Scientist: The target is a MarR-family transcriptional regulator from Clostridium, and the binder is an antibody Fv.

Target sequence: MNEGELLKSFMKFKGIHRRMCLNEFRKLEISKGQPKILNYLAENNGSIQKDIAQNCNIEPATVTSILATMERVGFVERRPNADDRRILNVYLTEKGKITQLKLQKAMYNIEKKCFKNFSEEEKKLIKSFFERMYNNLNEGDEATNGKTT

Starting binder: VH: QVQLQQSGPRLVRPSQTLSLTCAISGDSVSNRRVSWSWIRQSPSRGLEWLGRTYYKDSWKNDYAVSVKSRITVNPDTSRNQFTLQLNSVTPEDTALYYCARRDLGYPPDGGSYFDYWGQGTLVTVSS VL: QSALTQPASVSGSPGQSITISCTGTSSDDVIIDLVNWYQQHPDKAPKVLLYEVSKRPSGVSSRFSGSKSGNTASLTISGLQAEDQADYHCSSLTSDLKVVFGGGTKLTVL

The two are predicted to dock like this:
Amino acid sequence: MNEGELLKSFMKFKGIHRRMCLNEFRKLEISKGQPKILNYLAENNGSIQKDIAQNCNIEPATVTSILATMERVGFVERRPNADDRRILNVYLTEKGKITQLKLQKAMYNIEKKCFKNFSEEEKKLIKSFFERMYNNLNEGDEATNGKTT
Amino acid sequence: QVQLQQSGPRLVRPSQTLSLTCAISGDSVSNRRVSWSWIRQSPSRGLEWLGRTYYKDSWKNDYAVSVKSRITVNPDTSRNQFTLQLNSVTPEDTALYYCARRDLGYPPDGGSYFDYWGQGTLVTVSS
Amino acid sequence: QSALTQPASVSGSPGQSITISCTGTSSDDVIIDLVNWYQQHPDKAPKVLLYEVSKRPSGVSSRFSGSKSGNTASLTISGLQAEDQADYHCSSLTSDLKVVFGGGTKLTVL
């Protein structure tokens, strides 16, 4: 295997996968950043904005902006916390719940296309390869010791 | 405690307007967490959702396609009630009419279901 | 034609388990994941048993359980009792936030 052939293949796959996801977001009238928040709230309805920012890995100011847009389009509603009224709890609306369920189905269908004709053994292997790649790159503190800053 | 009390005539002639009122106690018709629906029940069609009104920055309505051309659901904030008007009725509009509240799914543990119902009003459309 | 289809009737003996189905049509409009179940005794308003397929409100017996498979939601009543004799309705939402009810199922306890 020539060096760079794996990166080329990965970038080609990444590109088409990203385009398919963005197309589904457009059909659902979802903008960037909102998919993570919709999915998080589906399992954590009523979370505070701080927890959304932390668990979605989004800057707090950016979360505030995204939530304002989501509330304007009717995906969420923010309400004062019972214990501290300066804190807002964030809830999915009915429209938000339906949109998240459609998003979940769309992402599942893309995943099915990705792994068409894969065996369960092959899926386990590819999962382990992604985990190994992630760990190799996430050794950043040690990996960055030899890098120029 | 939330209670829904219905009122209105029990007999309506064909081609007239059926009008029912649902008075609310223990909650506000402008409560942003809920919506206010009319539902009817007949042996031939079972339960049939007709429409709703709710407040979200402004008053909103959704109506079932089957009655959309004839129905109006209006809030009355001063009397804390909401009304059904169904125009041009026929004998096929004979049914037991309910008003009901539905949570919009905002409670920490809650879901969106009809949690409080009026007592029901049997409306007969006959000459 | 209702967008949710239920059997017209089911029957069971005390102590048995019974299942009532609620099937969406081929339409994309009805969200099976949001199916609610209501119990209705004669001359009474419906009362919620389950929401979002399988979630049980406080105060509802654990004898009532729900599941889904494909485009069908199911209500299961275990340990059937005489007071379970009632009408059972499923409902859900369409994509444009309208409520749809199934045709209803009459449960007879033999």

What is the site like?

Colleague: A helix presents charged Glu94, Lys97 and Lys102 beside hydrophobic Ile98 and Leu101, while nearby strands carry Glu77, Arg79, Tyr91 and Leu92. Binder residues are marked HC or LC, for heavy or light chain; unmarked residues are the target's. Numbering is sequential along each chain. All structures and outcomes here are computed predictions, untested by experiment.

Scientist: What does aspartate in place of HC Tyr106, in CDR-H3, do?

Colleague: Predicted affinity falls. Tyrosine hydrogen-bonds to Glu77 and rests against it and Tyr91. Aspartate forms a salt bridge with Arg79 but sits near negative Glu77, and HC Gly105 loses its backbone bond to Lys97. Tyrosine stays.

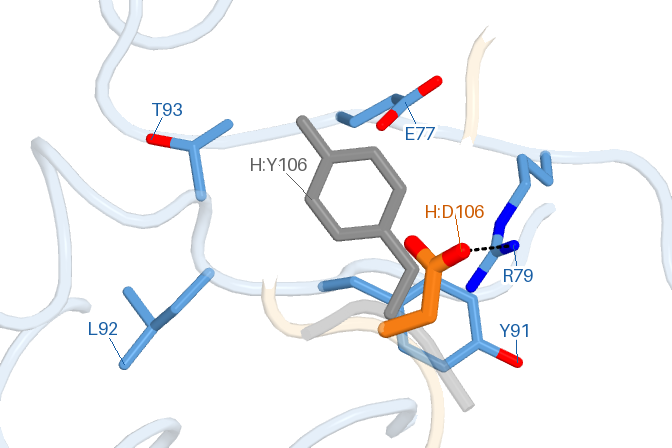
Aspartate (orange) in place of HC Tyr106 (gray), with target Glu77, Arg79 and Tyr91 (blue). Each close-up shows one of several predicted models, with close polar atoms joined by dashes; the discussion ignores those that don't recur across predictions.

Scientist: And tryptophan in place of HC Arg33, in CDR-H1, with serine in place of HC Gly105?

Colleague: The pair is expected to help, making this the best design so far. Arginine sat near the similarly charged Arg79, whereas tryptophan lies against Arg79 and Glu77. Serine hydrogen-bonds to both, replacing glycine's bond to Lys97. Either mutation could account for the gain.

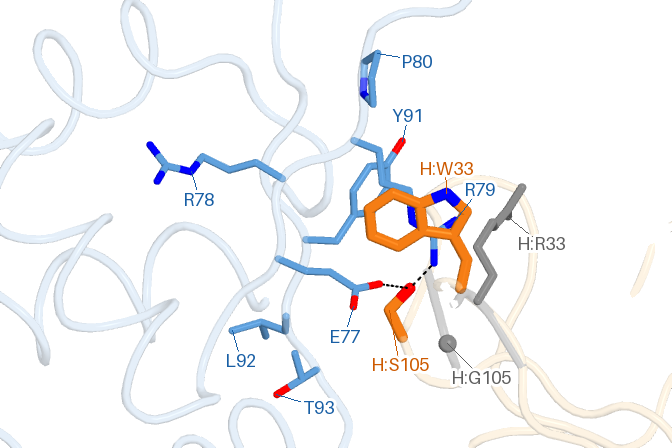
HC Trp33 and HC Ser105, with target Glu77 and Arg79.

Scientist: What about adding lysine in place of HC Arg102 and isoleucine in place of HC Ser112, both in CDR-H3?

Colleague: The modelled interaction gets stronger, and both carry forward. Lysine preserves the salt bridge to Glu94, and isoleucine packs against that glutamate, which serine by now only grazed. Closer packing may contribute, though the effects aren't separated.

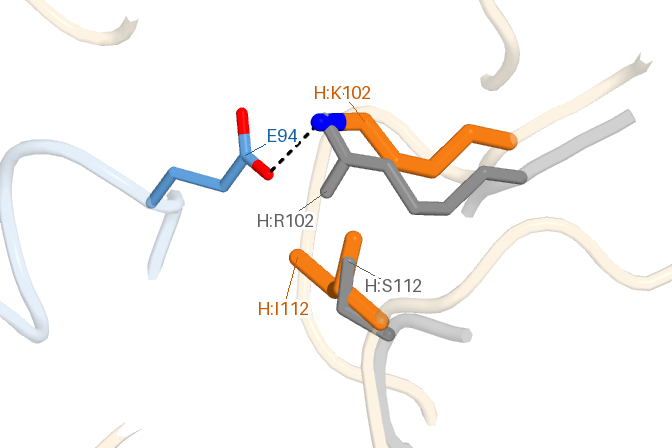
HC Lys102 and HC Ile112, with target Glu94.

Scientist: Threonine in place of HC Trp33, with histidine in place of HC Ser105?

Colleague: That is expected to hurt. Threonine hardly reaches Arg79, giving up the ring's packing, while histidine keeps serine's hydrogen bond to Glu77 but not to Arg79. A salt bridge from HC Lys56 to Glu77 also disappears.

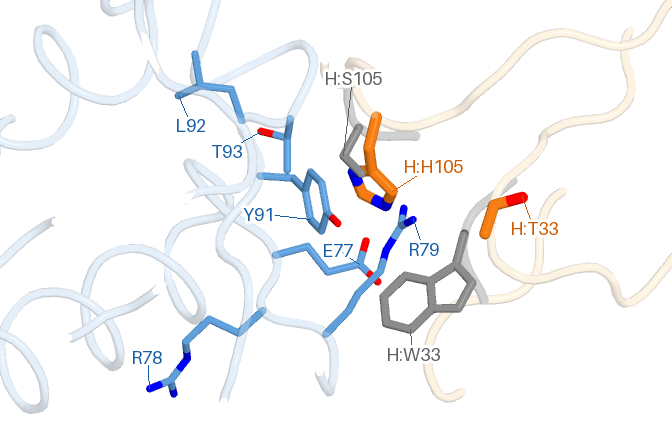
HC Thr33 and HC His105, with target Glu77, Arg79 and Thr93.

Scientist: How about aspartate in place of HC Ser105 and valine in place of HC Pro108?

Colleague: Predicted affinity falls sharply. Aspartate trades serine's hydrogen bonds for a salt bridge with Arg79, but neighbouring Glu77 probably repels it. Valine also loses most of proline's contact with Tyr91.

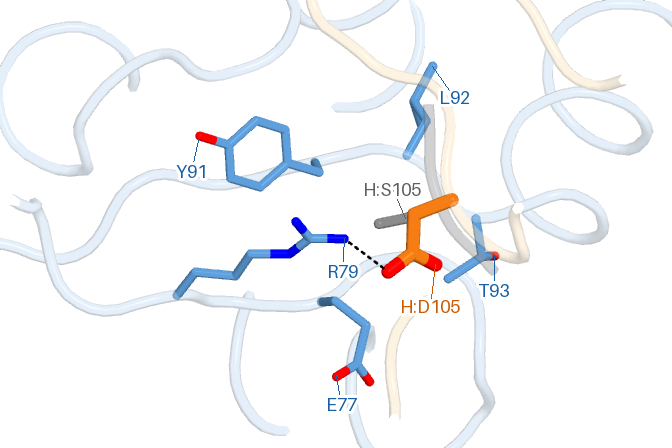
HC Asp105, with target Glu77 and Arg79.

Scientist: Glycine in place of HC Trp33, with tryptophan in place of LC Asp33, in CDR-L1?

Colleague: The modelled interaction gets weaker. Glycine has no side chain to cover Glu77 and Arg79, while LC position 33 touches Leu101 either way. The missing HC ring is a plausible cause, but isn't isolated.

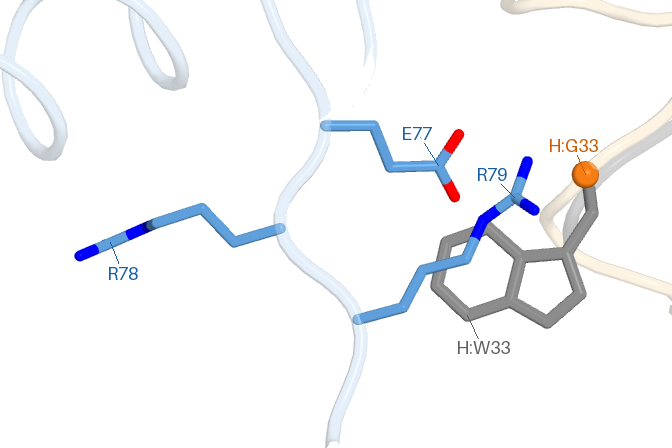
HC Gly33, with target Glu77 and Arg79.

Scientist: What does phenylalanine in place of LC Leu34 do?

Colleague: It is expected to hurt. Both side chains lie against Lys97, Ile98 and Leu101, but HC Arg52 loses its salt bridge to Glu94. Perhaps the bulkier ring shifts how the helix sits.

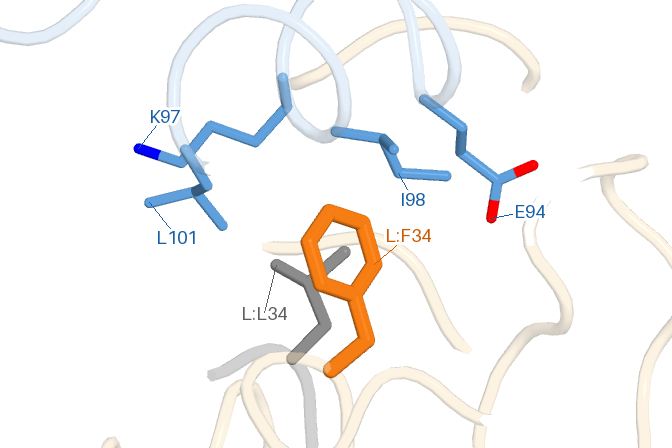
LC Phe34, with target Lys97, Ile98 and Leu101.

Scientist: And tyrosine in place of HC Trp33?

Colleague: Predicted affinity is essentially unchanged. Tyrosine covers Glu77 and Arg79 as tryptophan does, suggesting that either large aromatic ring serves. The best design so far keeps tryptophan.

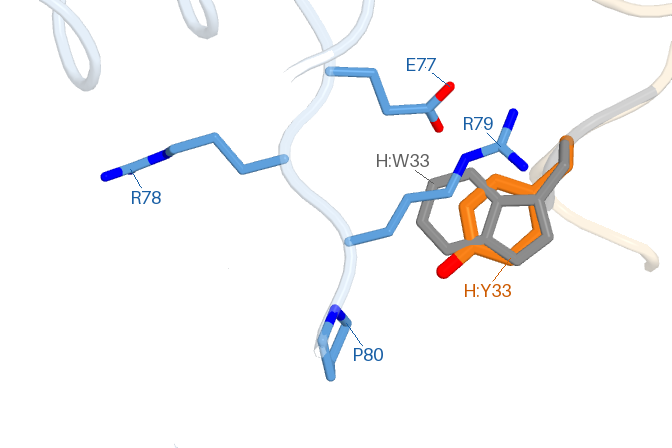
HC Tyr33, with target Glu77 and Arg79.

Scientist: Lysine in place of HC Pro108, together with tyrosine in place of LC Leu34?

Colleague: This variant weakens the modelled interaction. Lysine only brushes Tyr91, where proline packed, and tyrosine keeps none of leucine's steady contacts with the helix. Either loss could matter.

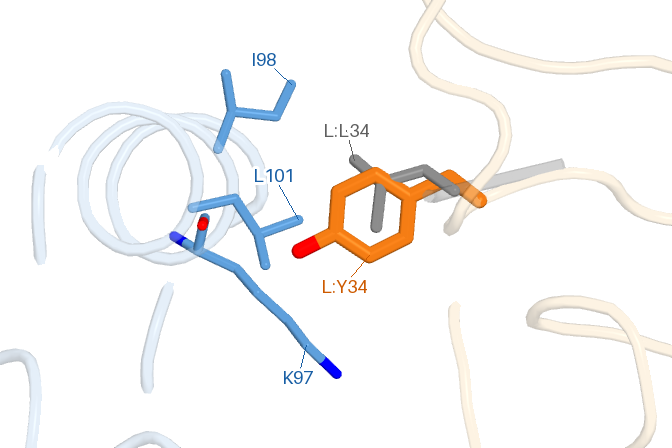
LC Tyr34, with target Lys97, Ile98 and Leu101.

Scientist: What about histidine in place of HC Asp103, in CDR-H3?

Colleague: Predicted affinity rises, and histidine is kept. Aspartate had no lasting contact at this stage, and histidine only skims Arg79 and Glu94. The benefit may be indirect: the loop gains backbone hydrogen bonds from HC Leu104 to Glu94 and HC Ser105 to Arg79, while surrendering those to Asn45.

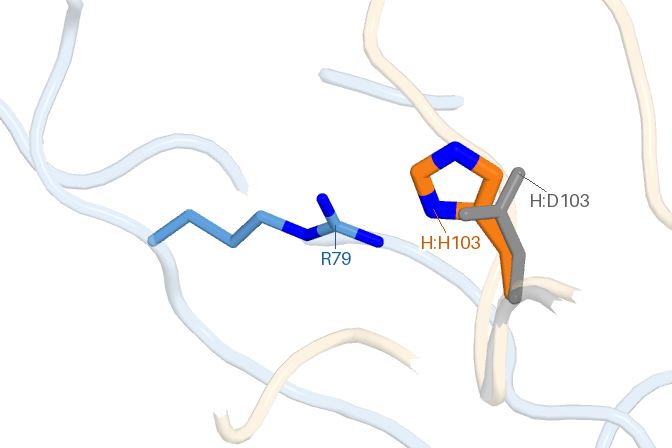
HC His103, with target Arg79.

Scientist: Asparagine in place of HC Ile112, and phenylalanine in place of LC Ser95, in CDR-L3?

Colleague: The modelled interaction gets much weaker. Asparagine retains contact with Glu94 and adds a hydrogen bond. Phenylalanine leans on Ile98 and Lys102 but cannot make serine's hydrogen bond to that lysine, a loss that may outweigh the additions.

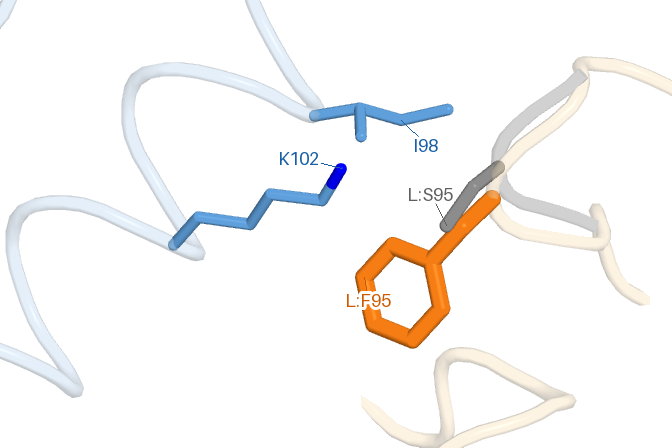
LC Phe95, with target Ile98 and Lys102.

Scientist: How does arginine in place of HC Ser105 fare?

Colleague: It is expected to hurt badly. Serine's hydrogen bonds to Glu77 and Arg79 give way to glancing contacts. Although its charge complements Glu77, arginine is probably too long to fit here.

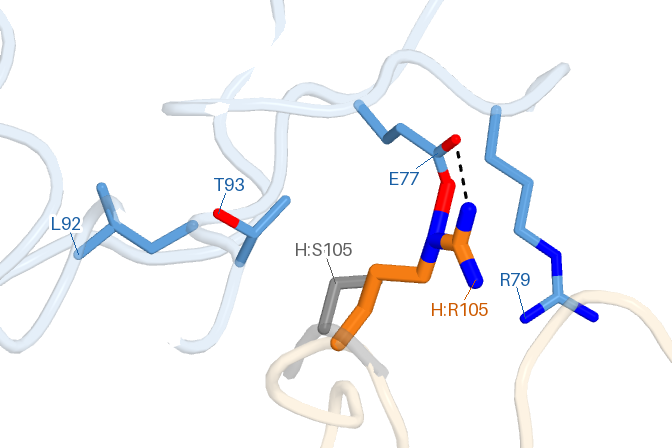
HC Arg105, with target Glu77, Arg79 and Thr93.

Scientist: Tryptophan in place of HC His103, with serine in place of LC Asp33?

Colleague: Predicted affinity rises, so this becomes the best design so far. Tryptophan settles against Arg79, which histidine scarcely reached, though HC Ser105 loses its backbone bond there. The new serine touches Leu101 as aspartate did. An aromatic face suits arginine, but the credit belongs to the pair.

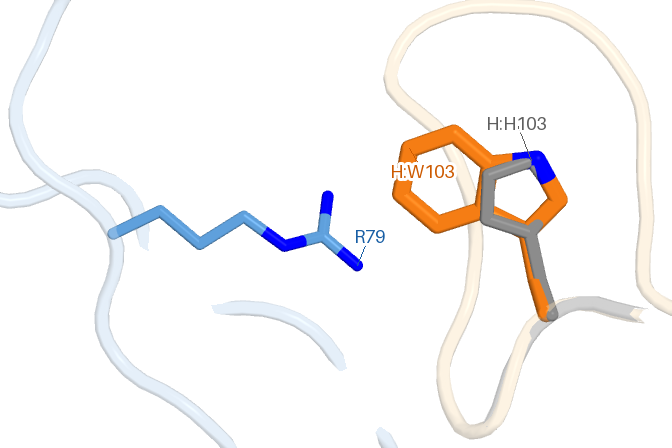
HC Trp103, with target Arg79.

Scientist: What about lysine in place of HC Tyr106 and isoleucine in place of HC Pro107?

Colleague: Predicted affinity falls steeply. Tyrosine now nestles among Asn45, Tyr91, Leu92 and Lys97. Lysine keeps only the Asn45 portion of that packing and brings positive charge near Lys97. Isoleucine, like proline, makes little contact.

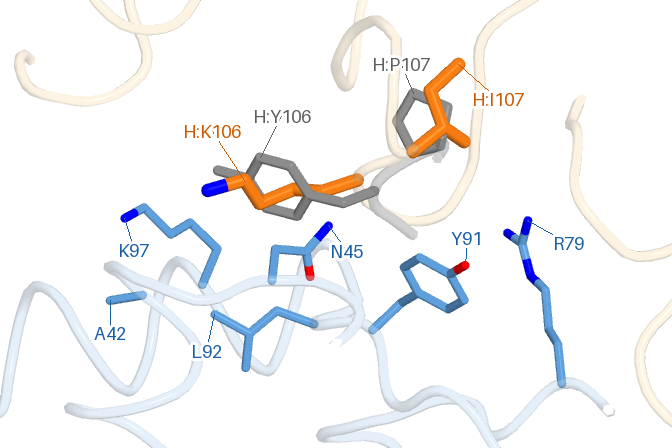
HC Lys106 and HC Ile107, with target Asn45, Tyr91 and Lys97.

Scientist: Histidine in place of HC Trp33, plus alanine in place of HC Tyr106?

Colleague: Together they are expected to hurt. Histidine still meets Arg79 and exchanges packing for a hydrogen bond at Glu77. Alanine keeps the backbone bond to Arg79 but loses the one to Leu92 and all of tyrosine's packing, plausibly the greater cost.

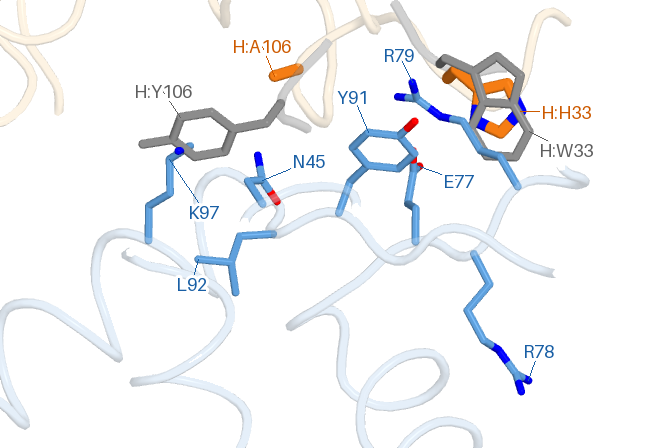
HC His33 and HC Ala106, with target Glu77, Arg79 and Leu92.

Scientist: Valine in place of HC Ile112, with methionine in place of LC Ser95?

Colleague: The modelled interaction gets far weaker. Valine still contacts Glu94, while methionine touches Lys102 without serine's hydrogen bond. Elsewhere, HC Trp103 and HC Tyr106 lose contacts with Arg79. Both variants replacing this serine also alter HC Ile112, so the blame remains uncertain.

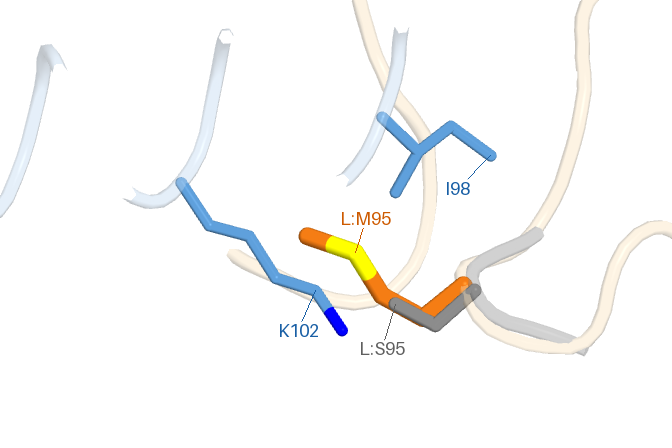
LC Met95, with target Ile98 and Lys102.

Scientist: And arginine in place of HC Tyr106?

Colleague: Predicted affinity falls a long way. Arginine gains a hydrogen bond to the backbone of Ala42 but gives up packing against Tyr91, Leu92 and Lys97, and puts like charge beside Lys97. Losing the ring plausibly costs every replacement tried here, with repulsion compounding it for the charged ones.

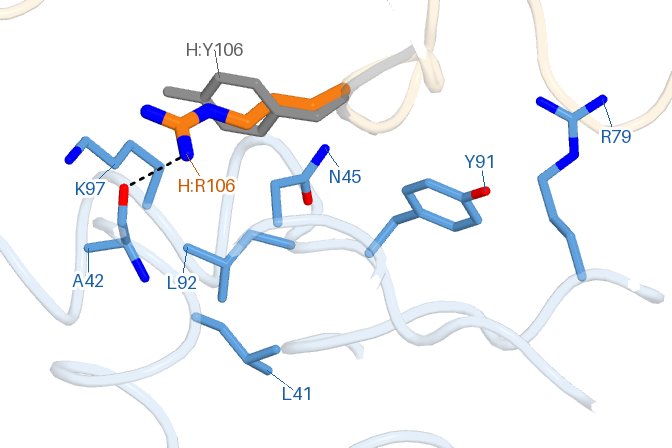
HC Arg106, with target Ala42, Tyr91 and Lys97.

Scientist: Which design is best overall?

Colleague: The one combining HC Trp33, HC Lys102, HC Trp103, HC Ser105, HC Ile112 and LC Ser33. Its predicted affinity is far above the starting binder's, and its interface is modelled with confidence.

Final sequence: VH: QVQLQQSGPRLVRPSQTLSLTCAISGDSVSNRWVSWSWIRQSPSRGLEWLGRTYYKDSWKNDYAVSVKSRITVNPDTSRNQFTLQLNSVTPEDTALYYCARKWLSYPPDGGIYFDYWGQGTLVTVSS VL: QSALTQPASVSGSPGQSITISCTGTSSDDVIISLVNWYQQHPDKAPKVLLYEVSKRPSGVSSRFSGSKSGNTASLTISGLQAEDQADYHCSSLTSDLKVVFGGGTKLTVL

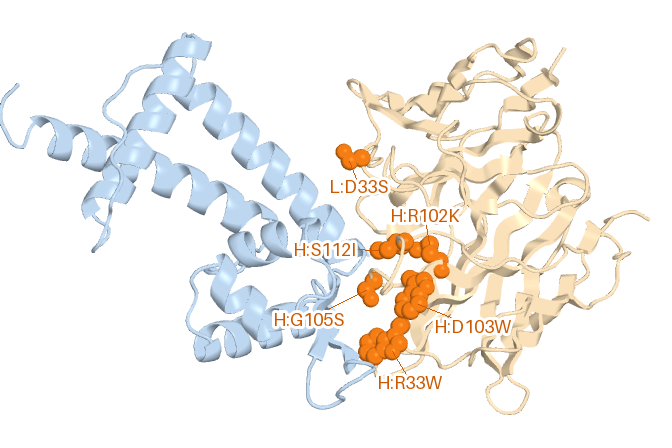
The final complex, with the target pale blue, the binder pale orange and changed side chains as orange spheres.

Scientist: So what does this target want from a binder?

Colleague: Around Glu77 and Arg79, the predictions favor tryptophan or tyrosine at HC 33, an aromatic ring at HC 103, and a small hydrogen-bonding serine at HC 105. Beside them, HC Tyr106 fills the space between strand and helix.

On the helix, they favor positive HC Arg52 and HC Lys102 around Glu94, with HC Ile112 packed alongside. Leucine at LC 34 covers Ile98 and Leu101, and serine at LC 95 hydrogen-bonds to Lys102. Several of these preferences rest on paired mutations.

They argue against charged or tiny side chains at HC 106, bulk or charge at HC 105, small residues at HC 33, aromatic rings at LC 34 and probably large hydrophobic residues at LC 95. Opposite charges sit side by side on this target, so a charge that attracts one risks repelling its neighbour.